Q: The target is the small subunit of bacterial acetolactate synthase: MKKIYSILVENQSGVLAKVAGLFWRRCFNIDSLTVGETEDHSVSNMVIVSSGEKKTLEQVEKQLNKKLDIIKVRTFTETQGITRELLLVKLRYNRENRKDIMENCQILGAKILELSKNQMVIEMCDTPERIQMFLDTLKTVSILECARTGTLAMLKLSEGNA
The starting design is this minibinder: GRSRIAESIQVLPYPDDRVIILADLRFRRKGEDGKTRWSNLRISVSVKTEHAEAALEAIREAARAAS

Structure prediction before any mutation:
């Protein structure tokens, strides 16, 4: 089961290592860690996606709430939140697969940013699941470069703001 | 060396004098059941360009704590 931690932290360089260390010390599998400043330049939002056991995750949440450098912790599932990642992928195509790649971009909502005689750069901004679905269509395609961000997430309006 | 560890760190330009740092780490880790498995971690950090070096060091520190 995947859990999403949305953590507000003070903008201090050591805080990233402290929070990540807590997850690693509890033997958590961290799948994604995304950090950026909020509208308040002294505060950052850190989003961690973890696939640890439910009981262990509850212990981590309690300990995160005790940390002095942490302002607030919200924990939710993928269905309770809105999630997004950004993908950039550069691939080599041929006459046999060009049409299929372009059709899959259209179907899944990916944008072709650049196109040359035998190469293509594609951008996709969507949920982790849909990005993975797109990547799965490329399993037989020659991937030259792939850049995929960690997951950004926030609670849905229906789940409240507290 | 770091045999059997795959690591990719990219620094990309981002609007408003910022950079985005993308790290894809793959390493072996001992699970709760005692078995060693491959684990993947994707890290994404958006910071002002002047803070990029500190963010890179924090990512490297997190990677060391993971292994």
């Amino acid at each position: 089961m995947k859990k999403i931690y949305s953590i507000l932290v003070e903008n201090q360089s050591g805080v990233l290592a402290k929070v990540a260390g807590l997850f690693w010390r509890r033997c958590f599998n961290i799948d994604s860690l995304t950090v950026g400043e909020t509208e308040d330049h002294s505060v950052s939002n850190m989003v961690i996606v973890s696939s640890g056991e439910k009981k262990t995750l509850e212990q981590v949440e309690k300990q995160l709430n005790k940390k002095l450098d942490i302002i607030k912790v919200r924990t939710f599932t993928e269905t309770q939140g809105i999630t997004r990642e950004l993908l950039l992928v550069k691939l080599r195509y041929n006459r046999e697969n060009r049409k299929d790649i372009m059709e899959n971009c259209q179907i899944l909502g990916a944008k072709i940013l650049e196109l040359s005689k035998n190469q293509m750069v594609i951008e996709m901004c969507d949920t982790p699941e849909r990005i993975q679905m797109f990547l799965d269509t490329l399993k037989t395609v020659s991937i030259l470069e792939c850049a995929r961000t960690g997951t950004l997430a926030m609670l849905k309006l229906s789940e409240g703001n507290a | 060396g770091r045999s059997r560890i795959a690591e990719s760190i990219q620094v990309l330009p981002y609007p408003d004098d910022r950079v985005i740092i993308l790290a894809d780490l793959r390493f072996r880790r001992k699970g709760e059941d005692g078995k060693t498995r491959w684990s993947n971690l994707r890290i994404s950090v958006s910071v002002k360009t002047e803070h990029a070096e500190a963010a890179l060091e924090a990512i490297r520190e997190a990677a060391r704590a993971a292994s």
How does it sit?

A: Its third strand pairs with the target's, binder Arg42, Ser44 and Ser46 making backbone hydrogen bonds along target Asp31, Leu33 and Val35. Its helix lies against the target helix bearing Leu16, Ala17 and Trp24. All structures and binding outcomes here are computed, not measured. Each candidate modifies the baseline, the best design so far, and only improvements are carried forward.

Q: Binder Val47 has no steady contact, and Ala62, in the helix, grazes target Ala20 and Trp24. Can I order Val47→Thr with Ala62→Ile without losing binding?

A: Yes, predicted binding improves, and this becomes the baseline. Ile62 packs against target Leu16 and Ala20, Thr47 brushes target Glu37, and binder Gln10 gains a hydrogen bond to target Cys146's backbone. Better hydrophobic filling between the helices is plausible, though neither change is isolated.

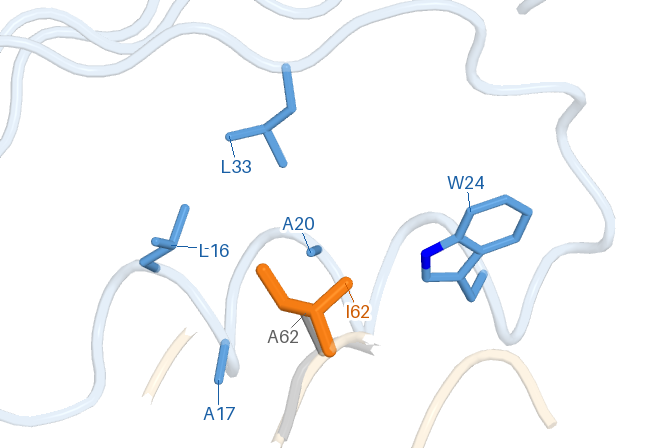
Ala62→Ile near target Leu16, Ala20 and Trp24, with the old side chain gray, the new one orange and target residues blue. Each close-up shows one of several predicted models, with close polar atoms joined by dashes; the discussion ignores those that don't recur across predictions.

Q: Binder Ala65, further along the helix, makes no lasting contact. True or false: Ala65→Gln would cost some binding.

A: False; predicted binding is about the same, so the baseline stays. Gln65 hydrogen-bonds to target Gly21's backbone, perhaps earning little because water already satisfies such groups.

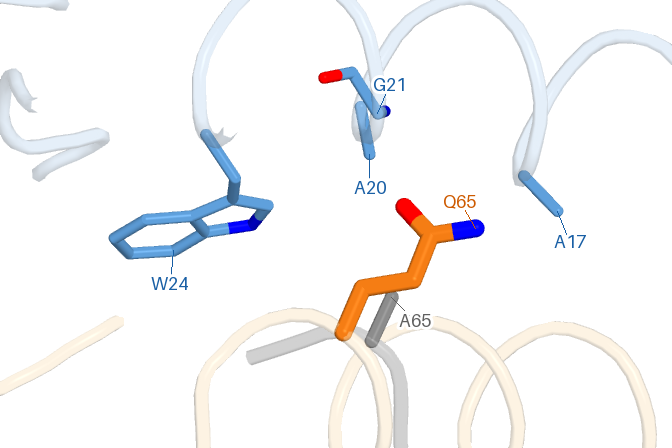
Ala65→Gln near target Ala17, Gly21 and Trp24.

Q: On the pairing strand, binder Val45 lightly touches target Leu16 and Val35, and Ser46 bonds to Val35's backbone. Does Val45→Ala with Ser46→Gln tend to improve or spoil binding?

A: It tends to spoil it in the predictions. Gln46 keeps the backbone bond, but Ala45 no longer reaches target Leu16. Thinner packing or weaker strand preference could be responsible, though Gln46 may contribute.

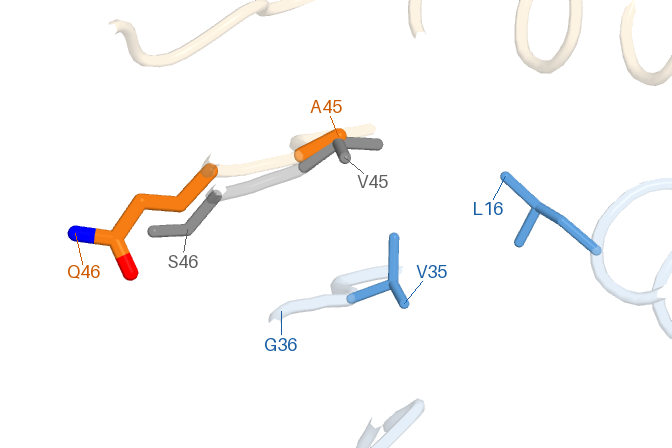
Val45→Ala and Ser46→Gln near target Leu16, Val35 and Gly36.

Q: Neither binder Ser39, on that strand, nor Ala65 holds a steady contact. How does Ser39→His with Ala65→Gln change affinity?

A: It probably raises it, by prediction, and both enter the baseline. His39 packs against target Trp24 and Asn29 and hydrogen-bonds to Ile30's backbone; Gln65 bonds to the backbone of target Ala17 and Gly21. Since Gln65 alone was neutral, histidine's flat, polar ring likely matters, by itself or in combination.

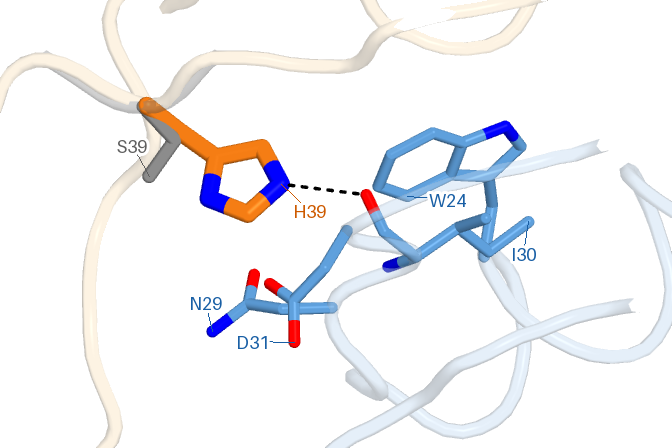
Ser39→His near target Trp24, Asn29 and Ile30.

Q: Binder Phe27, on the second strand, rests against target Trp24. Can I safely order Phe27→Tyr?

A: Yes, predicted binding holds steady, leaving the baseline unchanged. Tyr27 keeps that contact, meets target Asn29 and hydrogen-bonds to Ile30's backbone. Binder His39 already engages those partners, so the hydroxyl may be redundant.

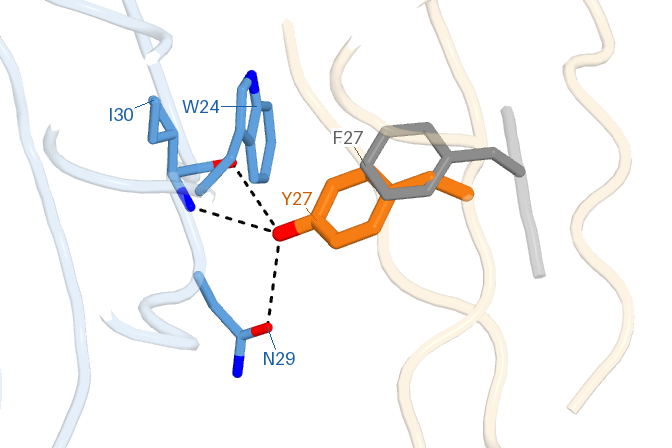
Phe27→Tyr near target Trp24, Asn29 and Ile30.

Q: Binder Ser44 pairs with target Leu33 and Val35 and packs against Thr34 and Thr149. True or false: Ser44→Trp would cost some binding.

A: True, the model predicts a loss. Trp44 has the same partners, so the contacts don't explain it; the bulky ring may fit poorly beside the paired strands.

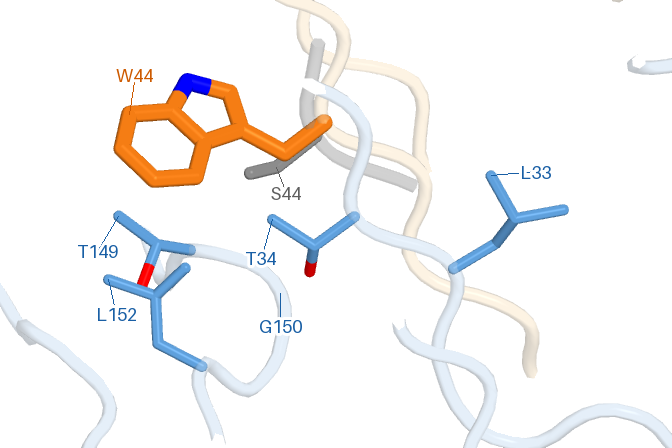
Ser44→Trp near target Leu33, Thr34 and Thr149.

Q: Besides its backbone pairing, binder Arg42 forms a salt bridge with target Glu85, hydrogen-bonds to Thr149's backbone and lies against the like-charged Arg148. Binder Phe27 contacts target Trp24. Does Phe27→Ile with Arg42→Ala tend to help or harm?

A: It is predicted to harm binding greatly. Ile27 still contacts target Trp24, but Ala42 keeps only the backbone pairing, and binder Leu41 loses target Asp31. Losing arginine's charge and reach is a likely cause, though Ile27 cannot be cleared.

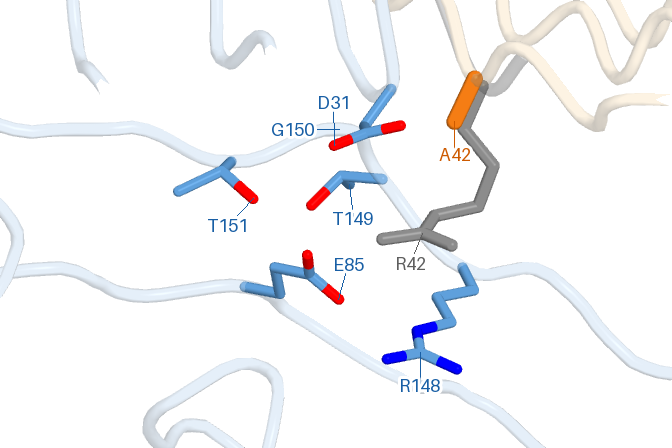
Arg42→Ala near target Glu85, Arg148 and Thr149.

Q: Next to that same Arg42, binder Ile43 packs against target Leu33. How does Arg42→Ser with Ile43→Trp change affinity?

A: Predicted affinity falls sharply. No reliable binding arrangement emerges, so new contacts can't be described. Serine cannot replace the salt bridge and tryptophan may crowd the interface; either or both could be responsible.

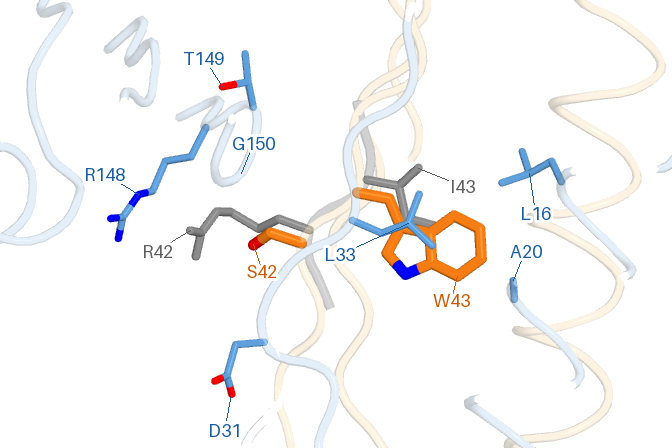
Arg42→Ser and Ile43→Trp near target Asp31, Leu33 and Arg148.

Q: Binder Asn40, on the pairing strand, just brushes target Ile30 and Asp31. Can I order Asn40→Lys without losing binding?

A: Yes, binding is expected to hold, and the baseline stays. Lys40 brushes the same residues without forming a salt bridge, so its charge presumably remains in water.

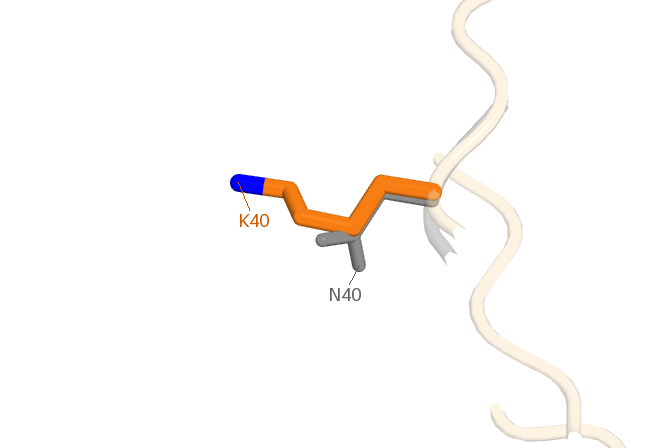
Asn40→Lys, with no target residue close enough to be drawn.

Q: Binder Ala66, at the helix's end, packs against target Trp24. True or false: Ala66→Gly would cost some binding.

A: False; predicted binding rises, and Gly66 joins the baseline. It scarcely touches Trp24, but binder Arg29 gains a hydrogen bond to target Asn29, and binder Arg18 bonds with target Glu37 and His41. Removing the methyl may let neighboring residues settle more favorably.

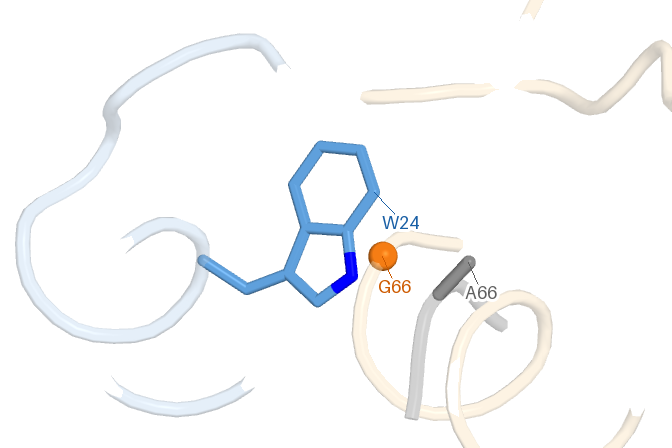
Ala66→Gly near target Trp24.

Q: Binder Ala6, on the first strand, has no steady target contact. Does Ala6→Glu tend to improve or spoil binding?

A: It tends to improve predicted binding, and it is kept. Glu6 makes no steady contact either, and binder Arg18 loses its bonds to target Glu37 and His41. The contacts don't explain this gain.

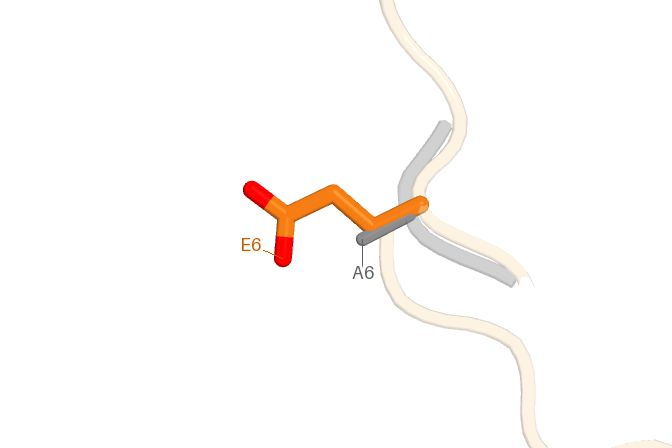
Ala6→Glu, with no target residue close enough to be drawn.

Q: Binder Gln65 now bonds to the backbone of target Ala17 and Gly21 and packs against Trp24. How does Gln65→Lys change affinity?

A: It probably lowers it, by prediction. Of those contacts Lys65 keeps only Ala17, although binder Arg18 regains its salt bridge to target Glu37. Alanine did about as well as glutamine earlier, so positive charge near target Lys18 may matter alongside the lost contacts.

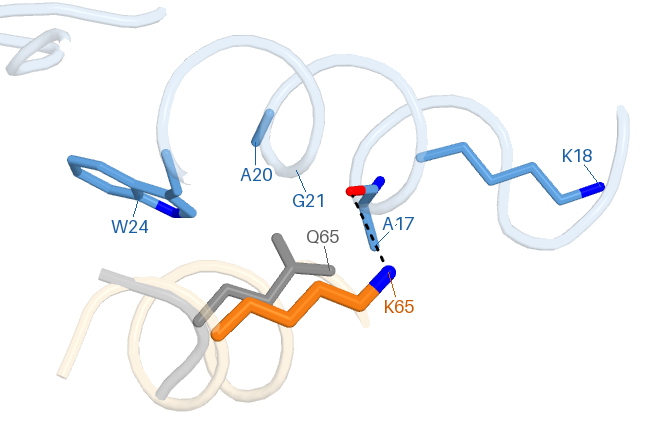
Gln65→Lys near target Ala17, Lys18, Gly21 and Trp24.

Q: Binder Arg29, on the second strand, packs against target Trp24 and hydrogen-bonds to Asn29 and the backbone of Trp24 and Phe28. Can I safely order Arg29→Met?

A: No, predicted binding drops steeply. Met29 only grazes target Asn29, and binder Gln65 loses target Trp24, though binder Arg2 moves against it. Methionine has length but no side-chain hydrogen-bond donors, which this site appears to need.

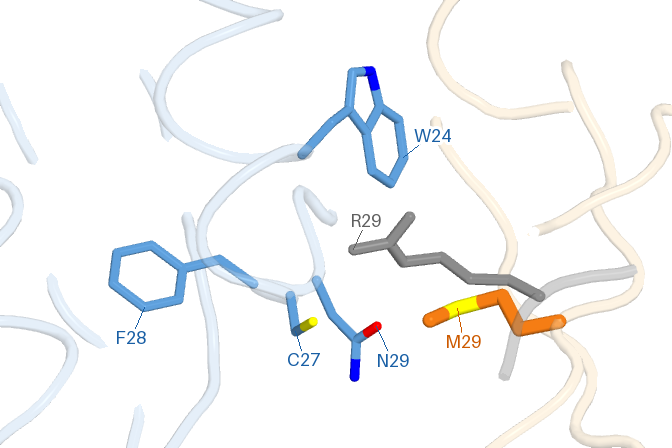
Arg29→Met near target Trp24, Phe28 and Asn29.

Q: Starting again from binder Arg29 and those contacts, true or false: Arg29→Tyr would cost some binding.

A: True, a loss is predicted, though a smaller one. Tyr29 has no steady contact. Binder Arg2 reaches target Trp24 and Asn29, and binder Arg18 pairs with target Glu37, perhaps partly compensating. A rigid ring apparently cannot place a donor where arginine does.

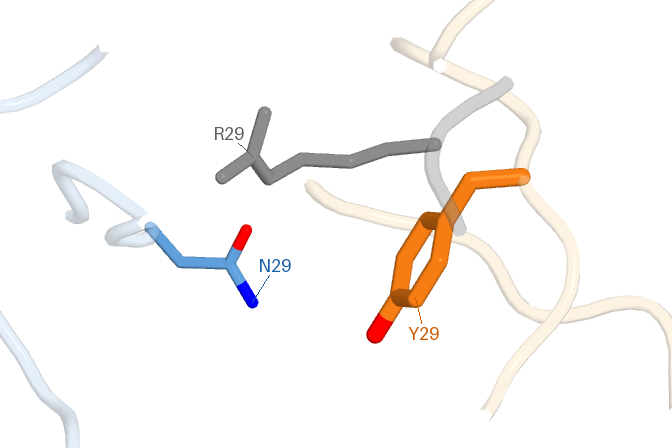
Arg29→Tyr near target Asn29, with the old binder laid onto the new pose.

Q: On the third strand, binder Thr36 has no steady contact, and Ile43 rests on target Leu33. Does Thr36→Arg with Ile43→Val tend to improve or spoil binding?

A: It seems to do neither in the model, so the baseline stands. Arg36 finds no steady partner, and Val43 still rests on target Leu33, suggesting a smaller branched side chain suffices.

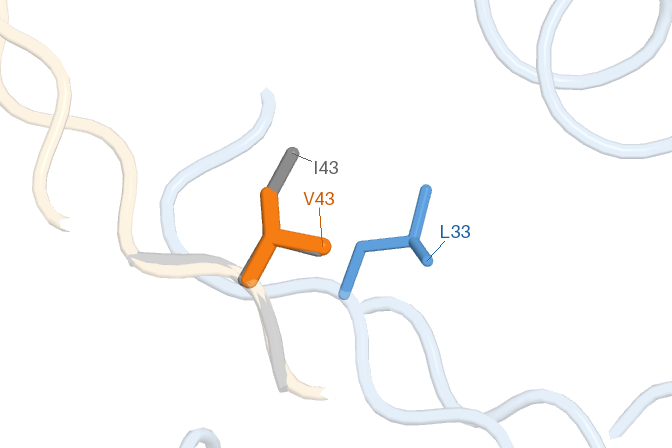
Ile43→Val near target Leu33.

Q: Binder Arg29 engages target Trp24, Phe28 and Asn29, while binder Leu41 packs against target Trp24 and Ile30. How does Arg29→Lys with Leu41→Met change affinity?

A: Predicted affinity is much lower. Met41 keeps leucine's partners. Lys29 touches target Trp24 and Cys27 but retains only the hydrogen bond to Phe28. Binder His39, Ile62 and Gln65 all lose contacts with target Trp24. Charge alone may not replace arginine's broad, flat tip, though Met41 could share the blame.

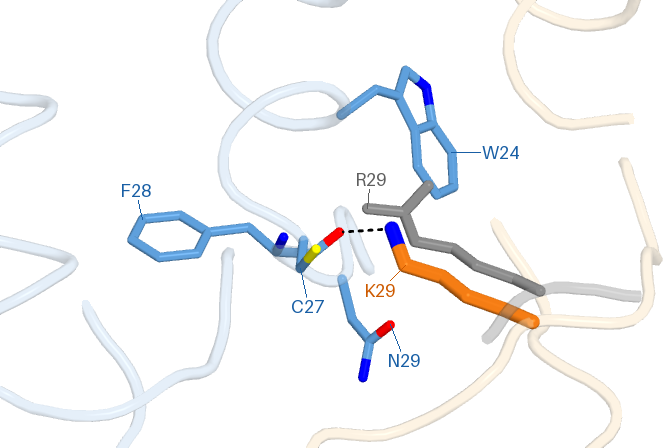
Arg29→Lys near target Trp24, Cys27, Phe28 and Asn29.

Q: Binder His39 packs against target Trp24 and Asn29 and bonds to Ile30's backbone. Can I order His39→Gln without losing binding?

A: No, a large drop is predicted. Gln39 touches and hydrogen-bonds to target Asn29 but loses Trp24 and Ile30. Binder Arg29 loses its bond to target Asn29, while binder Arg18 regains target Glu37. As with the original serine, polarity without a ring seems insufficient.

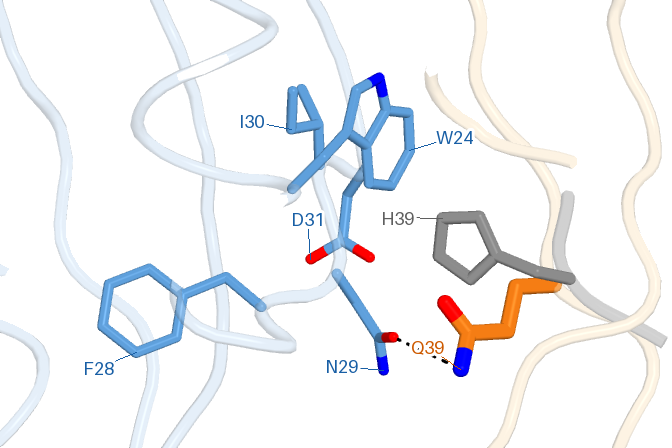
His39→Gln near target Trp24, Asn29 and Ile30.

Q: Binder Lys48, on the pairing strand, grazes target Glu37, and Gly66 grazes target Trp24. True or false: Lys48→Ala with Gly66→Asp would cost some binding.

A: True, predicted binding falls heavily. Neither new residue holds a contact. Binder Arg29 and Ile62 lose hydrogen bonds to target Asn29 and Trp24 respectively, despite binder Arg18 reaching target Glu37 and binder Leu22 reaching target Arg148. Aspartate may unsettle the Trp24 region, or the lysine's charge may be missed; the pair doesn't separate these.

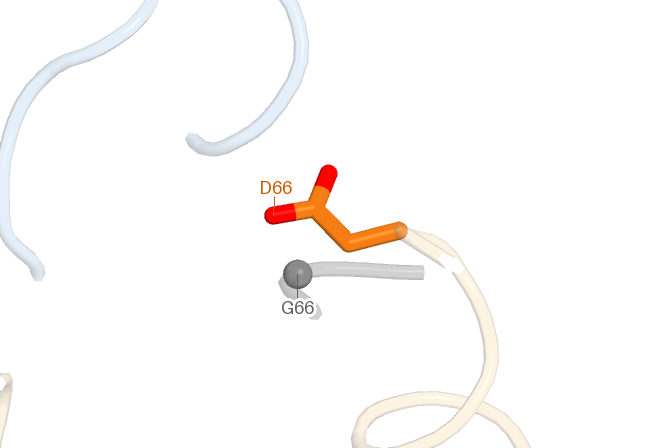
Gly66→Asp, with the old binder laid onto the new pose and no target residue close enough to be drawn.

Q: Which design comes out best overall?

A: The one carrying Ala6→Glu, Ser39→His, Val47→Thr, Ala62→Ile, Ala65→Gln and Ala66→Gly. It is predicted to bind far better than the start, with a confidently modelled interface: GRSRIEESIQVLPYPDDRVIILADLRFRRKGEDGKTRWHNLRISVSTKTEHAEAALEAIREIARQGS

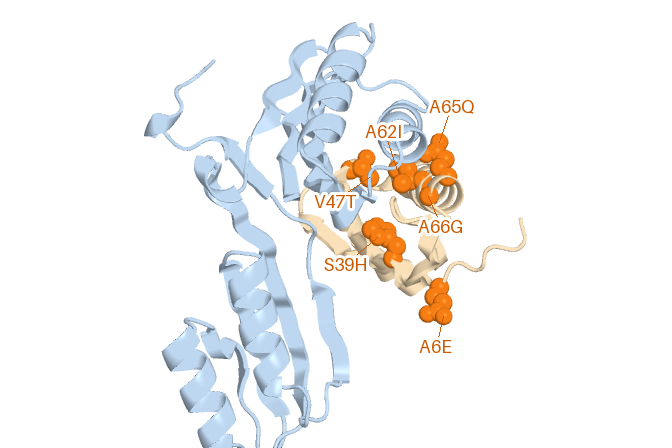
The final complex, with the target pale blue, the binder pale orange and side chains that differ from the start as orange spheres.

Q: What does this target want from a binder?

A: The predictions favor a strand paired along target Asp31 to Val35, with small serine at binder position 44 and a modest branched hydrophobe at 43. They favor keeping binder Arg42 toward target Glu85, although it was only replaced alongside other changes.

Around target Trp24 and Asn29, they favor binder Arg29 and His39, which combine flat surfaces with hydrogen bonding, supported by Leu41 and an aromatic ring at 27. On the binder's helix, they favor hydrophobic Ile62 toward target Leu16 and Ala20, neutral Gln65 and minimal Gly66. Binder Glu6 is favored for unclear reasons.

They argue against replacing binder Arg29 or His39, or putting tryptophan at 44 or lysine at 65. Tryptophan at 43 and aspartate at 66 are suspect too, though each appears only in a pair.